# A nanobody against a Helcobacillus ArsR family regulator

The surface this nanobody covers is made of two helical stretches and their adjoining loops, where nonpolar side chains lie close to charged ones. It belongs to a DNA-binding transcriptional regulator of the ArsR family from Helcobacillus.

The target sequence, possibly one domain of the protein: MSEMDHLIRTAELFKVLGNAARVGVLLTLRDGEMPVGRIAEASNLAQPVVSQHLKALRSVGLVTCCRHGKEVRYSIADQHVLHVVEDALAHTAENLAGAQH

The starting nanobody: EVQLVESGGGLVQTGDSLRLSCAASGSTSSILSMAWFRQAPGKQRELVARVNILGSTEYADFAKVRFTISRDTAKQTVYLQMSSLRPEDTAVYYCAVMTSKEDYWGQGTQVTVSS

Structure prediction before any mutation:
Amino acid sequence: MSEMDHLIRTAELFKVLGNAARVGVLLTLRDGEMPVGRIAEASNLAQPVVSQHLKALRSVGLVTCCRHGKEVRYSIADQHVLHVVEDALAHTAENLAGAQH
Amino acid sequence: EVQLVESGGGLVQTGDSLRLSCAASGSTSSILSMAWFRQAPGKQRELVARVNILGSTEYADFAKVRFTISRDTAKQTVYLQMSSLRPEDTAVYYCAVMTSKEDYWGQGTQVTVSS
């Protein structure tokens, strides 16, 4: 039961990450928290699209939000998964660099 | 802290091409996007083109056909290739860099297009 539930939740997390634009949104947050408007500017996406990606990321615990004064800011909530994403990006970059030798 | 050095501006004739460069130094790993803006005398500063760390680009309508932004990540340098220049492109062109907390601006480089 709990072991199977863990596997199902892990699969859902990777399903959420299976979107290039959503991974891009996640990566904009790796160096600090930002409000949705600044995330939209950084990712070159419309603000409603970013909000939908943030909702999906939040639903699986990858981002969280907090009120800072008069605005809501989003931040990375799970460093383990961020490292998995960064390792995957490094893997694909190594394959490209190797092919260019 | 990010420092920006712009180059490549100057006086050219209508129809000419010009390439602007902006080299970033300092805390460059925190850069989320790099952009070119311009400001003509008496006008508001306006976006020309932007490129983010994923390679996604955005262009102002006036720039879509005639200008190309590109980035050399190894040199942390952004370029603006301008072609078919017109007198209305005359402006100070500014490099801008976005991080999570702050935007950084270059001092600007003058582009003057004579008829």

Every structure here, and every gain, loss or tie in binding, is a computed estimate rather than a measurement. Numbering runs sequentially along each chain and follows no antibody scheme. Mutations are always in the binder, and each variant is compared with the parent sequence, the best design up to that point.

## CDR1 and CDR3 backbone contacts

Binder S29 in CDR1 only grazes target R30 and D31, while T99 in CDR3 hydrogen-bonds through its backbone to target R38. Should S29->G + T99->S go into an affinity-maturation round?

No; the pair is predicted to undermine binding badly, and it is dropped. The variant cannot be placed reliably on the target. Glycine and the loss of threonine's branch might both loosen the loops, but neither mutation can be blamed alone.

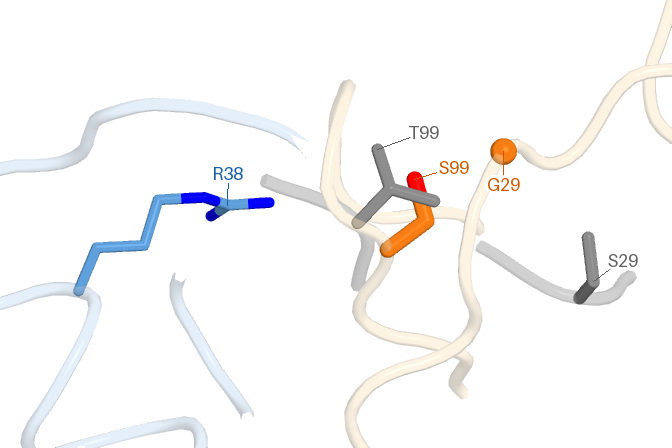
The S29->G + T99->S variant near target R38, with old side chains in gray, new ones in orange and target residues in blue. Dashes in these pictures mark polar contacts in a single prediction; the description keeps to bonds found in a majority of the models.

## CDR2 and target R30 and N44

Binder E58 in CDR2 makes only glancing contact with target N44. Had E58->L been made, would the binder have held on more firmly?

Yes, the prediction is a firmer hold, and this variant becomes the parent sequence. L58 rests against N44, which also gains hydrogen bonds from binder R50 and the backbone of binder S56. Leucine may provide a surface that settles N44 among these polar partners.

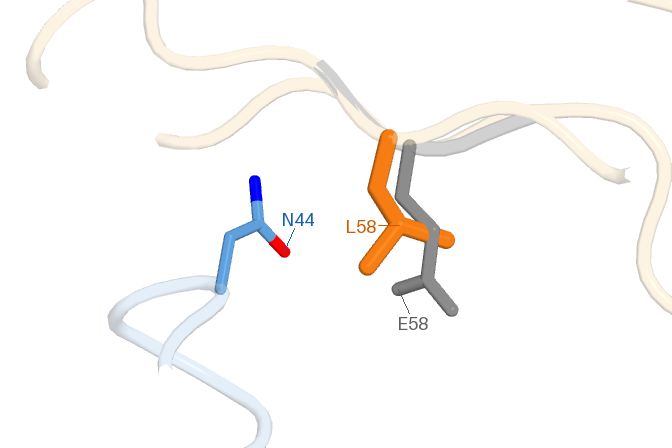
E58->L beside target N44.

Binder R50 now hydrogen-bonds to target N44 and the backbone of target E41. If we swap in R50->L, does the binder hold on any differently?

Yes, it is predicted to lose much of its hold, so R50 stays. No dependable bound arrangement emerges. Leucine has neither arginine's reach nor its hydrogen-bond donors, which probably leaves those target groups without a partner.

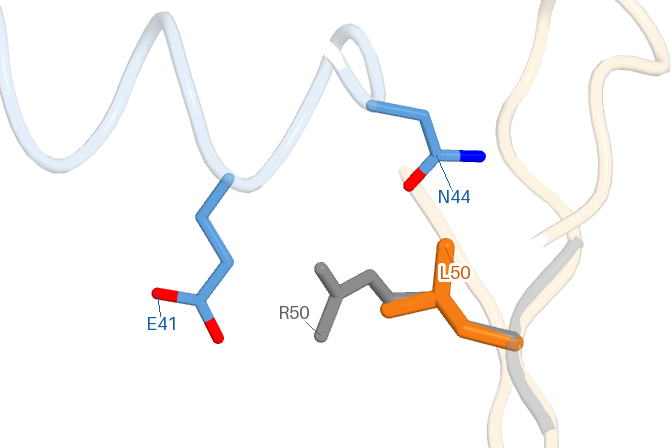
R50->L laid onto the parent's pose, with target E41 and N44.

Binder I53 just brushes target R30. If I53->Q were made, would binding suffer?

No, it is expected to hold steady, and the parent sequence keeps I53. Glutamine does form a hydrogen bond to R30, but a bond that competes with water may bring little net benefit.

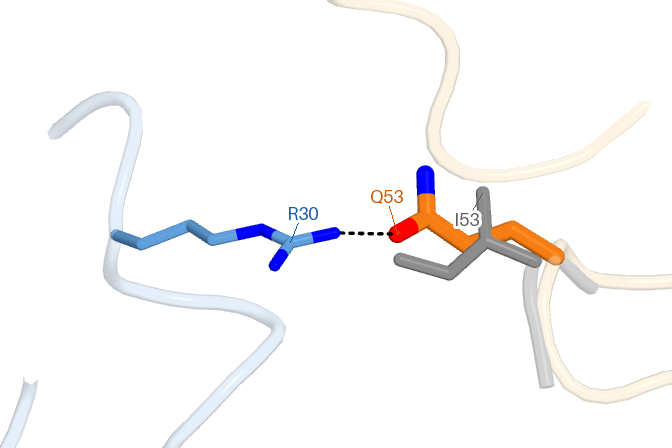
I53->Q beside target R30.

## The helical faces and the loop between them

Binder L54 lies against G24 and L27 on a target helix, and binder T99 still offers its backbone to target R38. Does L54->F + T99->Q belong in an affinity-maturation round?

Yes; it boosts predicted binding, and both mutations are carried forward. F54 covers the same target residues, and Q99 keeps the backbone bond. Because glycine has no side chain, G24 may leave room for a broad aromatic ring to lie close to the helix. Still, the contacts are unchanged in kind, and the gain cannot be assigned to either mutation.

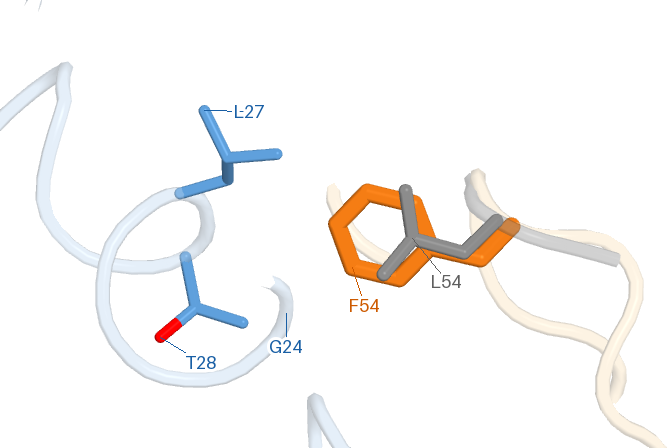
L54->F with target G24, L27 and T28.

Binder M98 in CDR3 nestles against target R38, E41 and A42 on the other helical stretch. Would M98->I have given a firmer grip?

No, the modelled grip is far weaker, and methionine remains. The variant finds no convincing position on the target. Both residues are hydrophobic, so shape is the likely issue: methionine is long and flexible, whereas isoleucine branches next to the backbone.

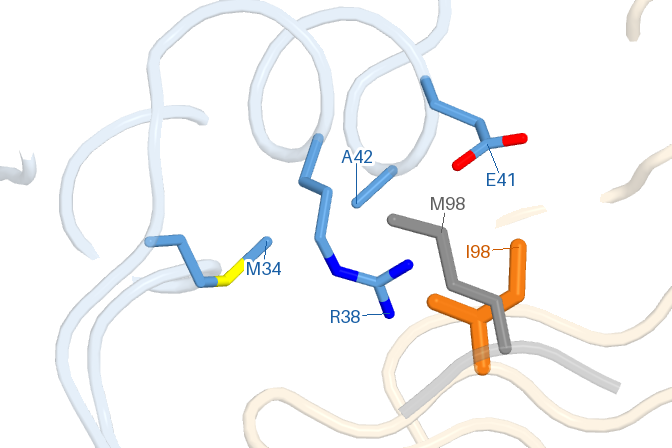
M98->I with target M34, R38, E41 and A42.

Binder N52 in CDR2 hydrogen-bonds to the backbone of target A42. If we swap in N52->Y, does the hold change?

Yes, the computed hold falls sharply, and the variant is set aside. Its placement is too uncertain to read contacts from. Tyrosine is probably too large for a site where a short amide reaches the target's main chain.

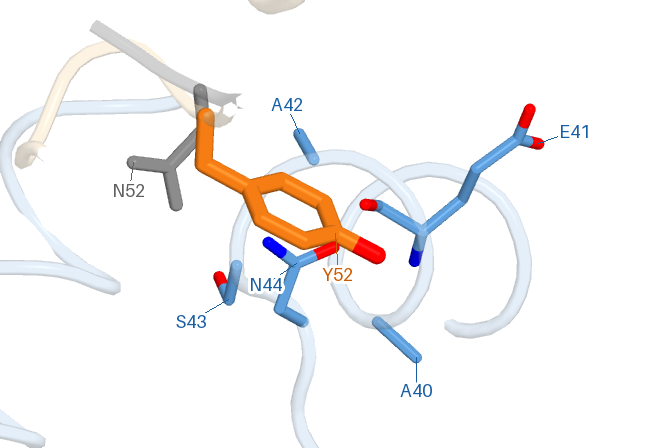
N52->Y laid onto the parent's pose, with target A40 through N44.

Binder S100 in CDR3 sits against target loop residues G32 and M34, with its backbone bonded to target R38. If S100->F were made, would binding suffer?

Yes, predicted binding suffers greatly, so serine is retained. With no trustworthy complex to inspect, we can only infer that the ring crowds the loop and displaces CDR3 from R38.

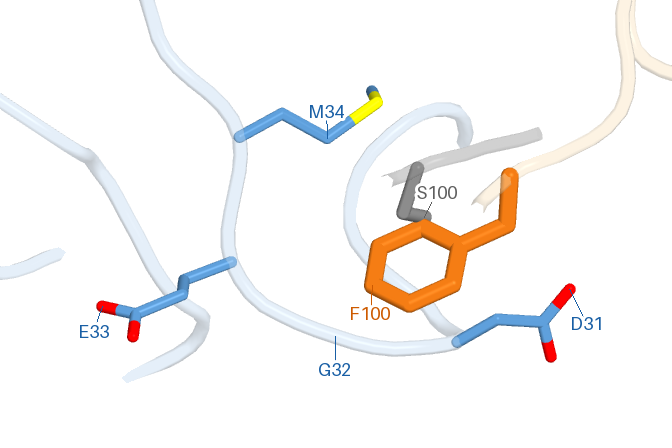
S100->F against target D31, G32, E33 and M34.

## The middle of CDR2

In the present parent sequence, binder I53 has no consistent contact with the target. Should I53->Q, made on this background, go into the maturation round?

Yes; this time it is predicted to boost binding, and Q53 joins the parent sequence. It hydrogen-bonds to target R30 just as before, so that contact alone does not explain the difference. The background has since acquired F54 and Q99, and the neighboring ring might position the loop so that the bond counts for more. A mutation that ties in one background can be worth testing in another.

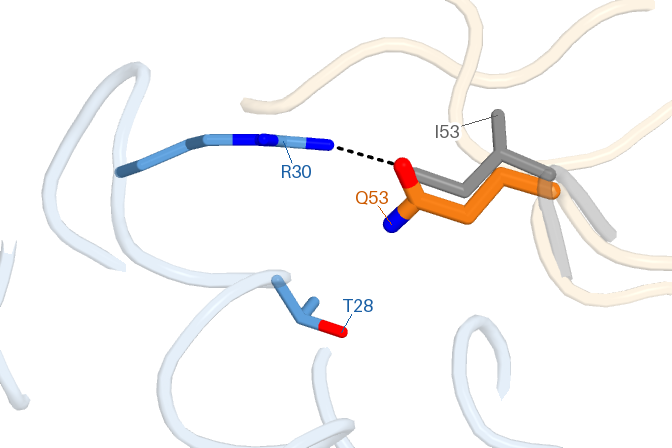
I53->Q with target T28 and R30.

With binder Q53 bonded to target R30, would Q53->H have made the binder hold more firmly?

No, it is modelled as holding less firmly, and glutamine stays. Histidine only skims R30, without the hydrogen bond. Its rigid ring presumably cannot put an acceptor where glutamine's flexible side chain can.

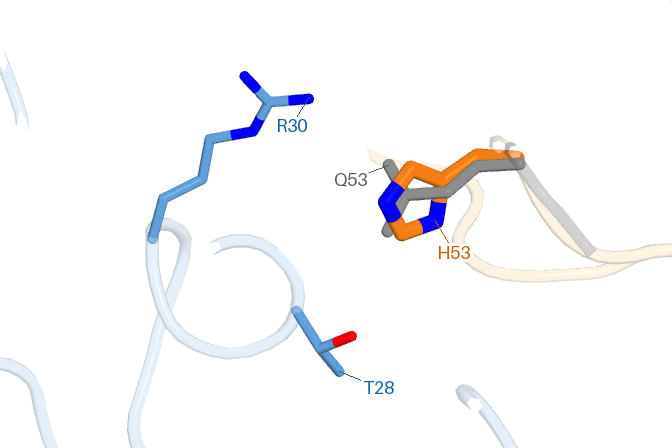
Q53->H with target T28 and R30.

Next door, binder N52 still bonds to the backbone of target A42. If we swap in N52->M, does the binder hold on any differently?

Yes, it loses a great deal of its predicted hold, and N52 is kept. M52 leans on target N44 in place of bonding to A42. Binder Q53 gains a hydrogen bond to target T28, but binder R50 loses its contacts with target E41 and its bond to N44. Taken with the tyrosine result, this suggests that a small polar residue here both anchors CDR2 and leaves room for R50.

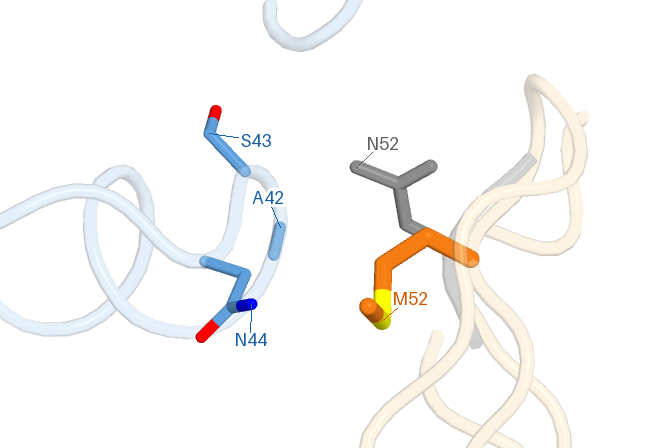
N52->M with target A42, S43 and N44.

## Around target M34 and R38

Binder S100 touches target M34 and bonds through its backbone to target R38. If S100->T were made, would binding suffer?

No, computed binding stays about level, and the parent sequence is unchanged. T100 keeps those contacts and also meets target G32. An extra methyl group apparently fits where a phenyl ring does not, though it adds no clear benefit.

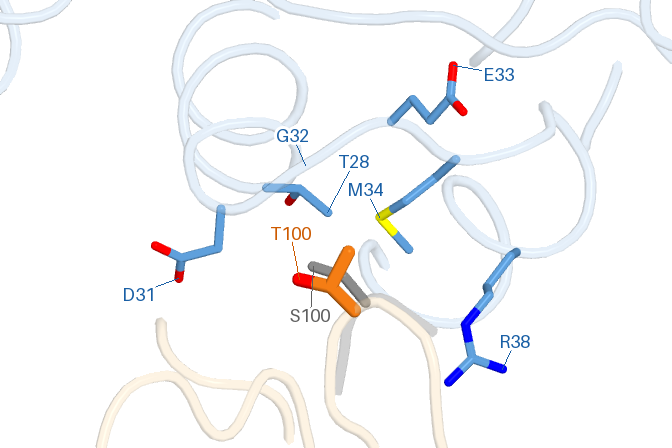
S100->T with target T28, D31 through M34, and R38.

Binder E102 in CDR3 also directs a backbone hydrogen bond at target R38. Should E102->Q go into the maturation round?

It is optional; predicted binding seems unaffected, and the mutation is not carried forward. Q102 retains only faint contact with R38, which suggests that neither the charge nor the backbone bond at this position is essential.

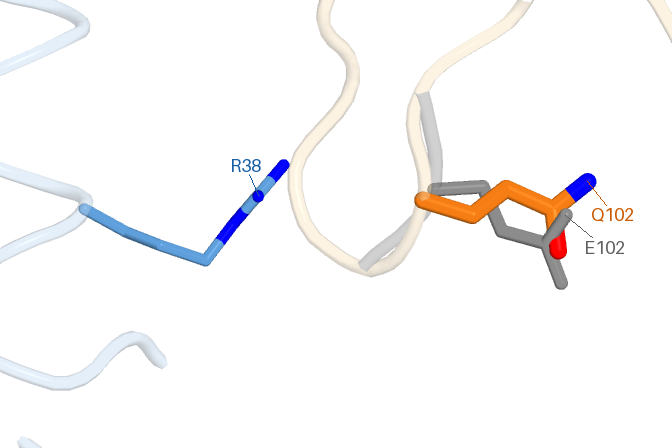
E102->Q beside target R38.

Binder L32 in CDR1 fits against target T28, M34 and A42. Binder D103 in CDR3 forms a salt bridge with target R38, while lying near the like charge of target E41. Had L32->I + D103->G been made, would the hold have been firmer?

No, it is predicted to be much weaker, and both mutations are discarded. No bound geometry can be assigned with confidence. Altered packing, a lost salt bridge or a floppier CDR3 could each contribute, and this variant cannot separate them.

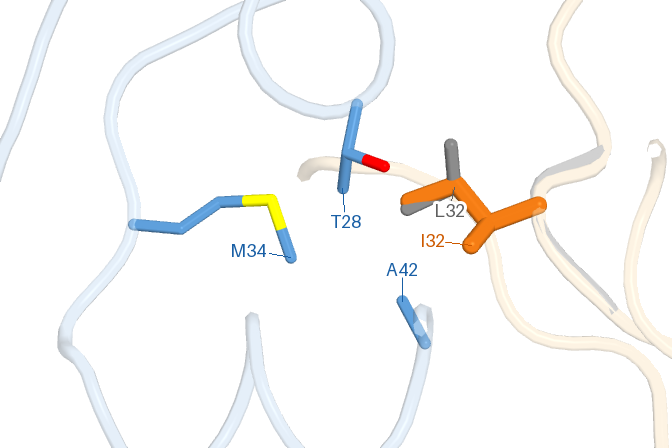
L32->I laid onto the parent's pose, with target T28, M34 and A42.

Now take binder D103 alone, paired with target R38 and close to target E41. If we swap in D103->H, does the binder hold on any differently?

Yes, the modelled hold drops steeply, so aspartate remains. The variant has no well-defined place on the target. A mostly neutral histidine should ease repulsion from E41, but losing the salt bridge probably costs much more, as it may also have done with glycine.

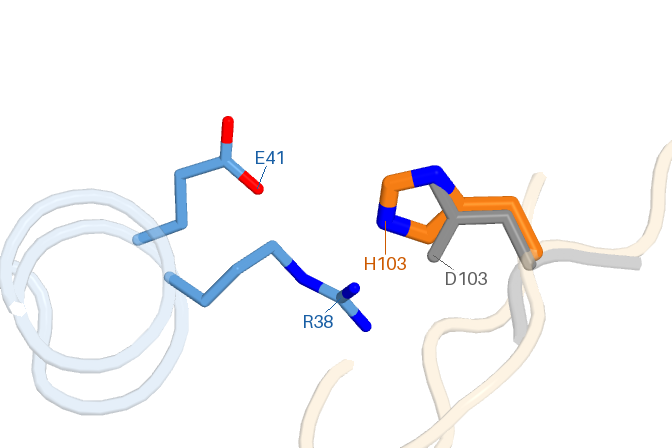
D103->H with target R38 and E41.

Binder L32 still occupies the patch formed by target T28, M34 and A42. If L32->W were made, would binding suffer?

Yes, it is expected to suffer severely, and leucine is kept. No credible complex results. The patch may be too confined for tryptophan. A need for leucine's particular shape would also fit the isoleucine variant, although that one carries a second mutation.

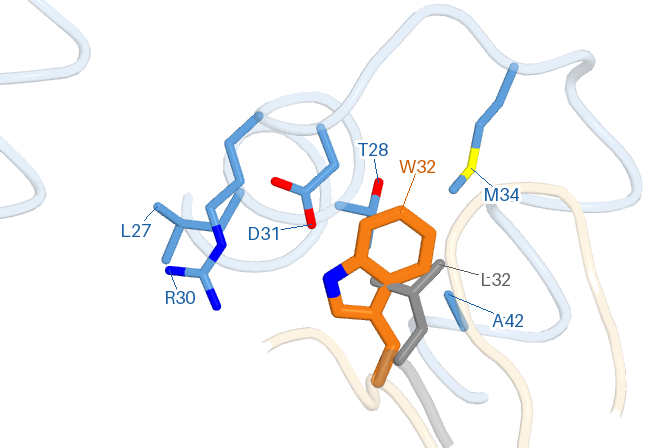
L32->W with target L27, T28, R30, D31, M34 and A42.

Return to binder S100, resting on target M34 with its backbone bonded to target R38. Should S100->V go into the maturation round?

It can be taken or left; computed binding is about the same, and the parent sequence keeps serine. V100 preserves those contacts and extends to target D31 and G32. Since serine, threonine and valine fare alike while phenylalanine fares badly, size seems to matter more here than a hydroxyl group.

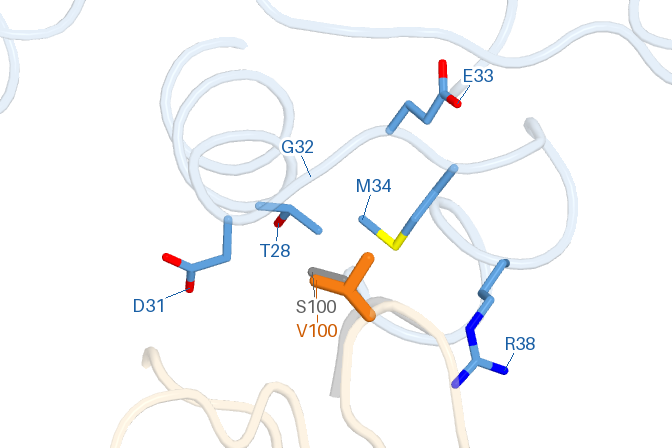
S100->V with target T28, D31 through M34, and R38.

## The whole interface

The best design carries I53->Q + L54->F + E58->L + T99->Q. It is predicted to bind far better than the starting nanobody, with moderate confidence in the modelled interface.

Its sequence: EVQLVESGGGLVQTGDSLRLSCAASGSTSSILSMAWFRQAPGKQRELVARVNQFGSTLYADFAKVRFTISRDTAKQTVYLQMSSLRPEDTAVYYCAVMQSKEDYWGQGTQVTVSS

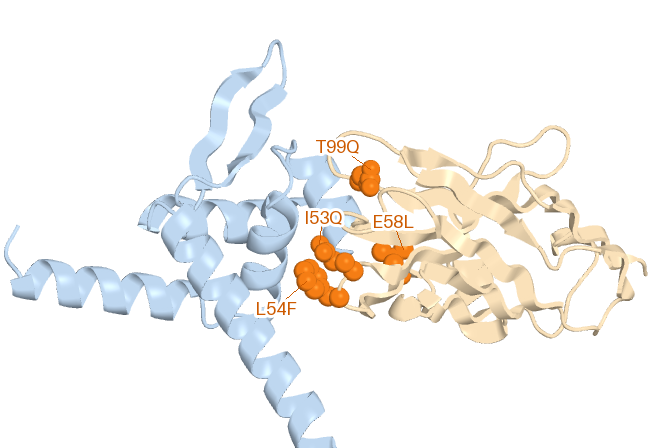
The final complex, with the target in pale blue, the binder in pale orange and side chains that differ from the start as orange spheres.

What, then, does this target want from a binder? In CDR2, the predictions favor arginine at 50 and a small amide at 52, hydrogen-bonding to the target's E41 to N44 stretch, with leucine at 58 against N44. They also favor glutamine at 53 for target R30, at least alongside F54 and Q99. Those two are supported only as a pair, with the ring covering target G24 and L27.

Elsewhere, the predictions favor leucine at binder position 32 against target T28, M34 and A42, and flexible methionine at 98 along the helix bearing R38. That arginine is held by an acidic side chain at binder position 103 and by the CDR3 backbone. Position 100 accepts small residues, polar or not, and 102 can do without its charge.

The changes they discourage are bulky side chains at 32, 52 and 100, branching near the backbone at 98, histidine at 53, and loss of the charged residues at 50 and 103.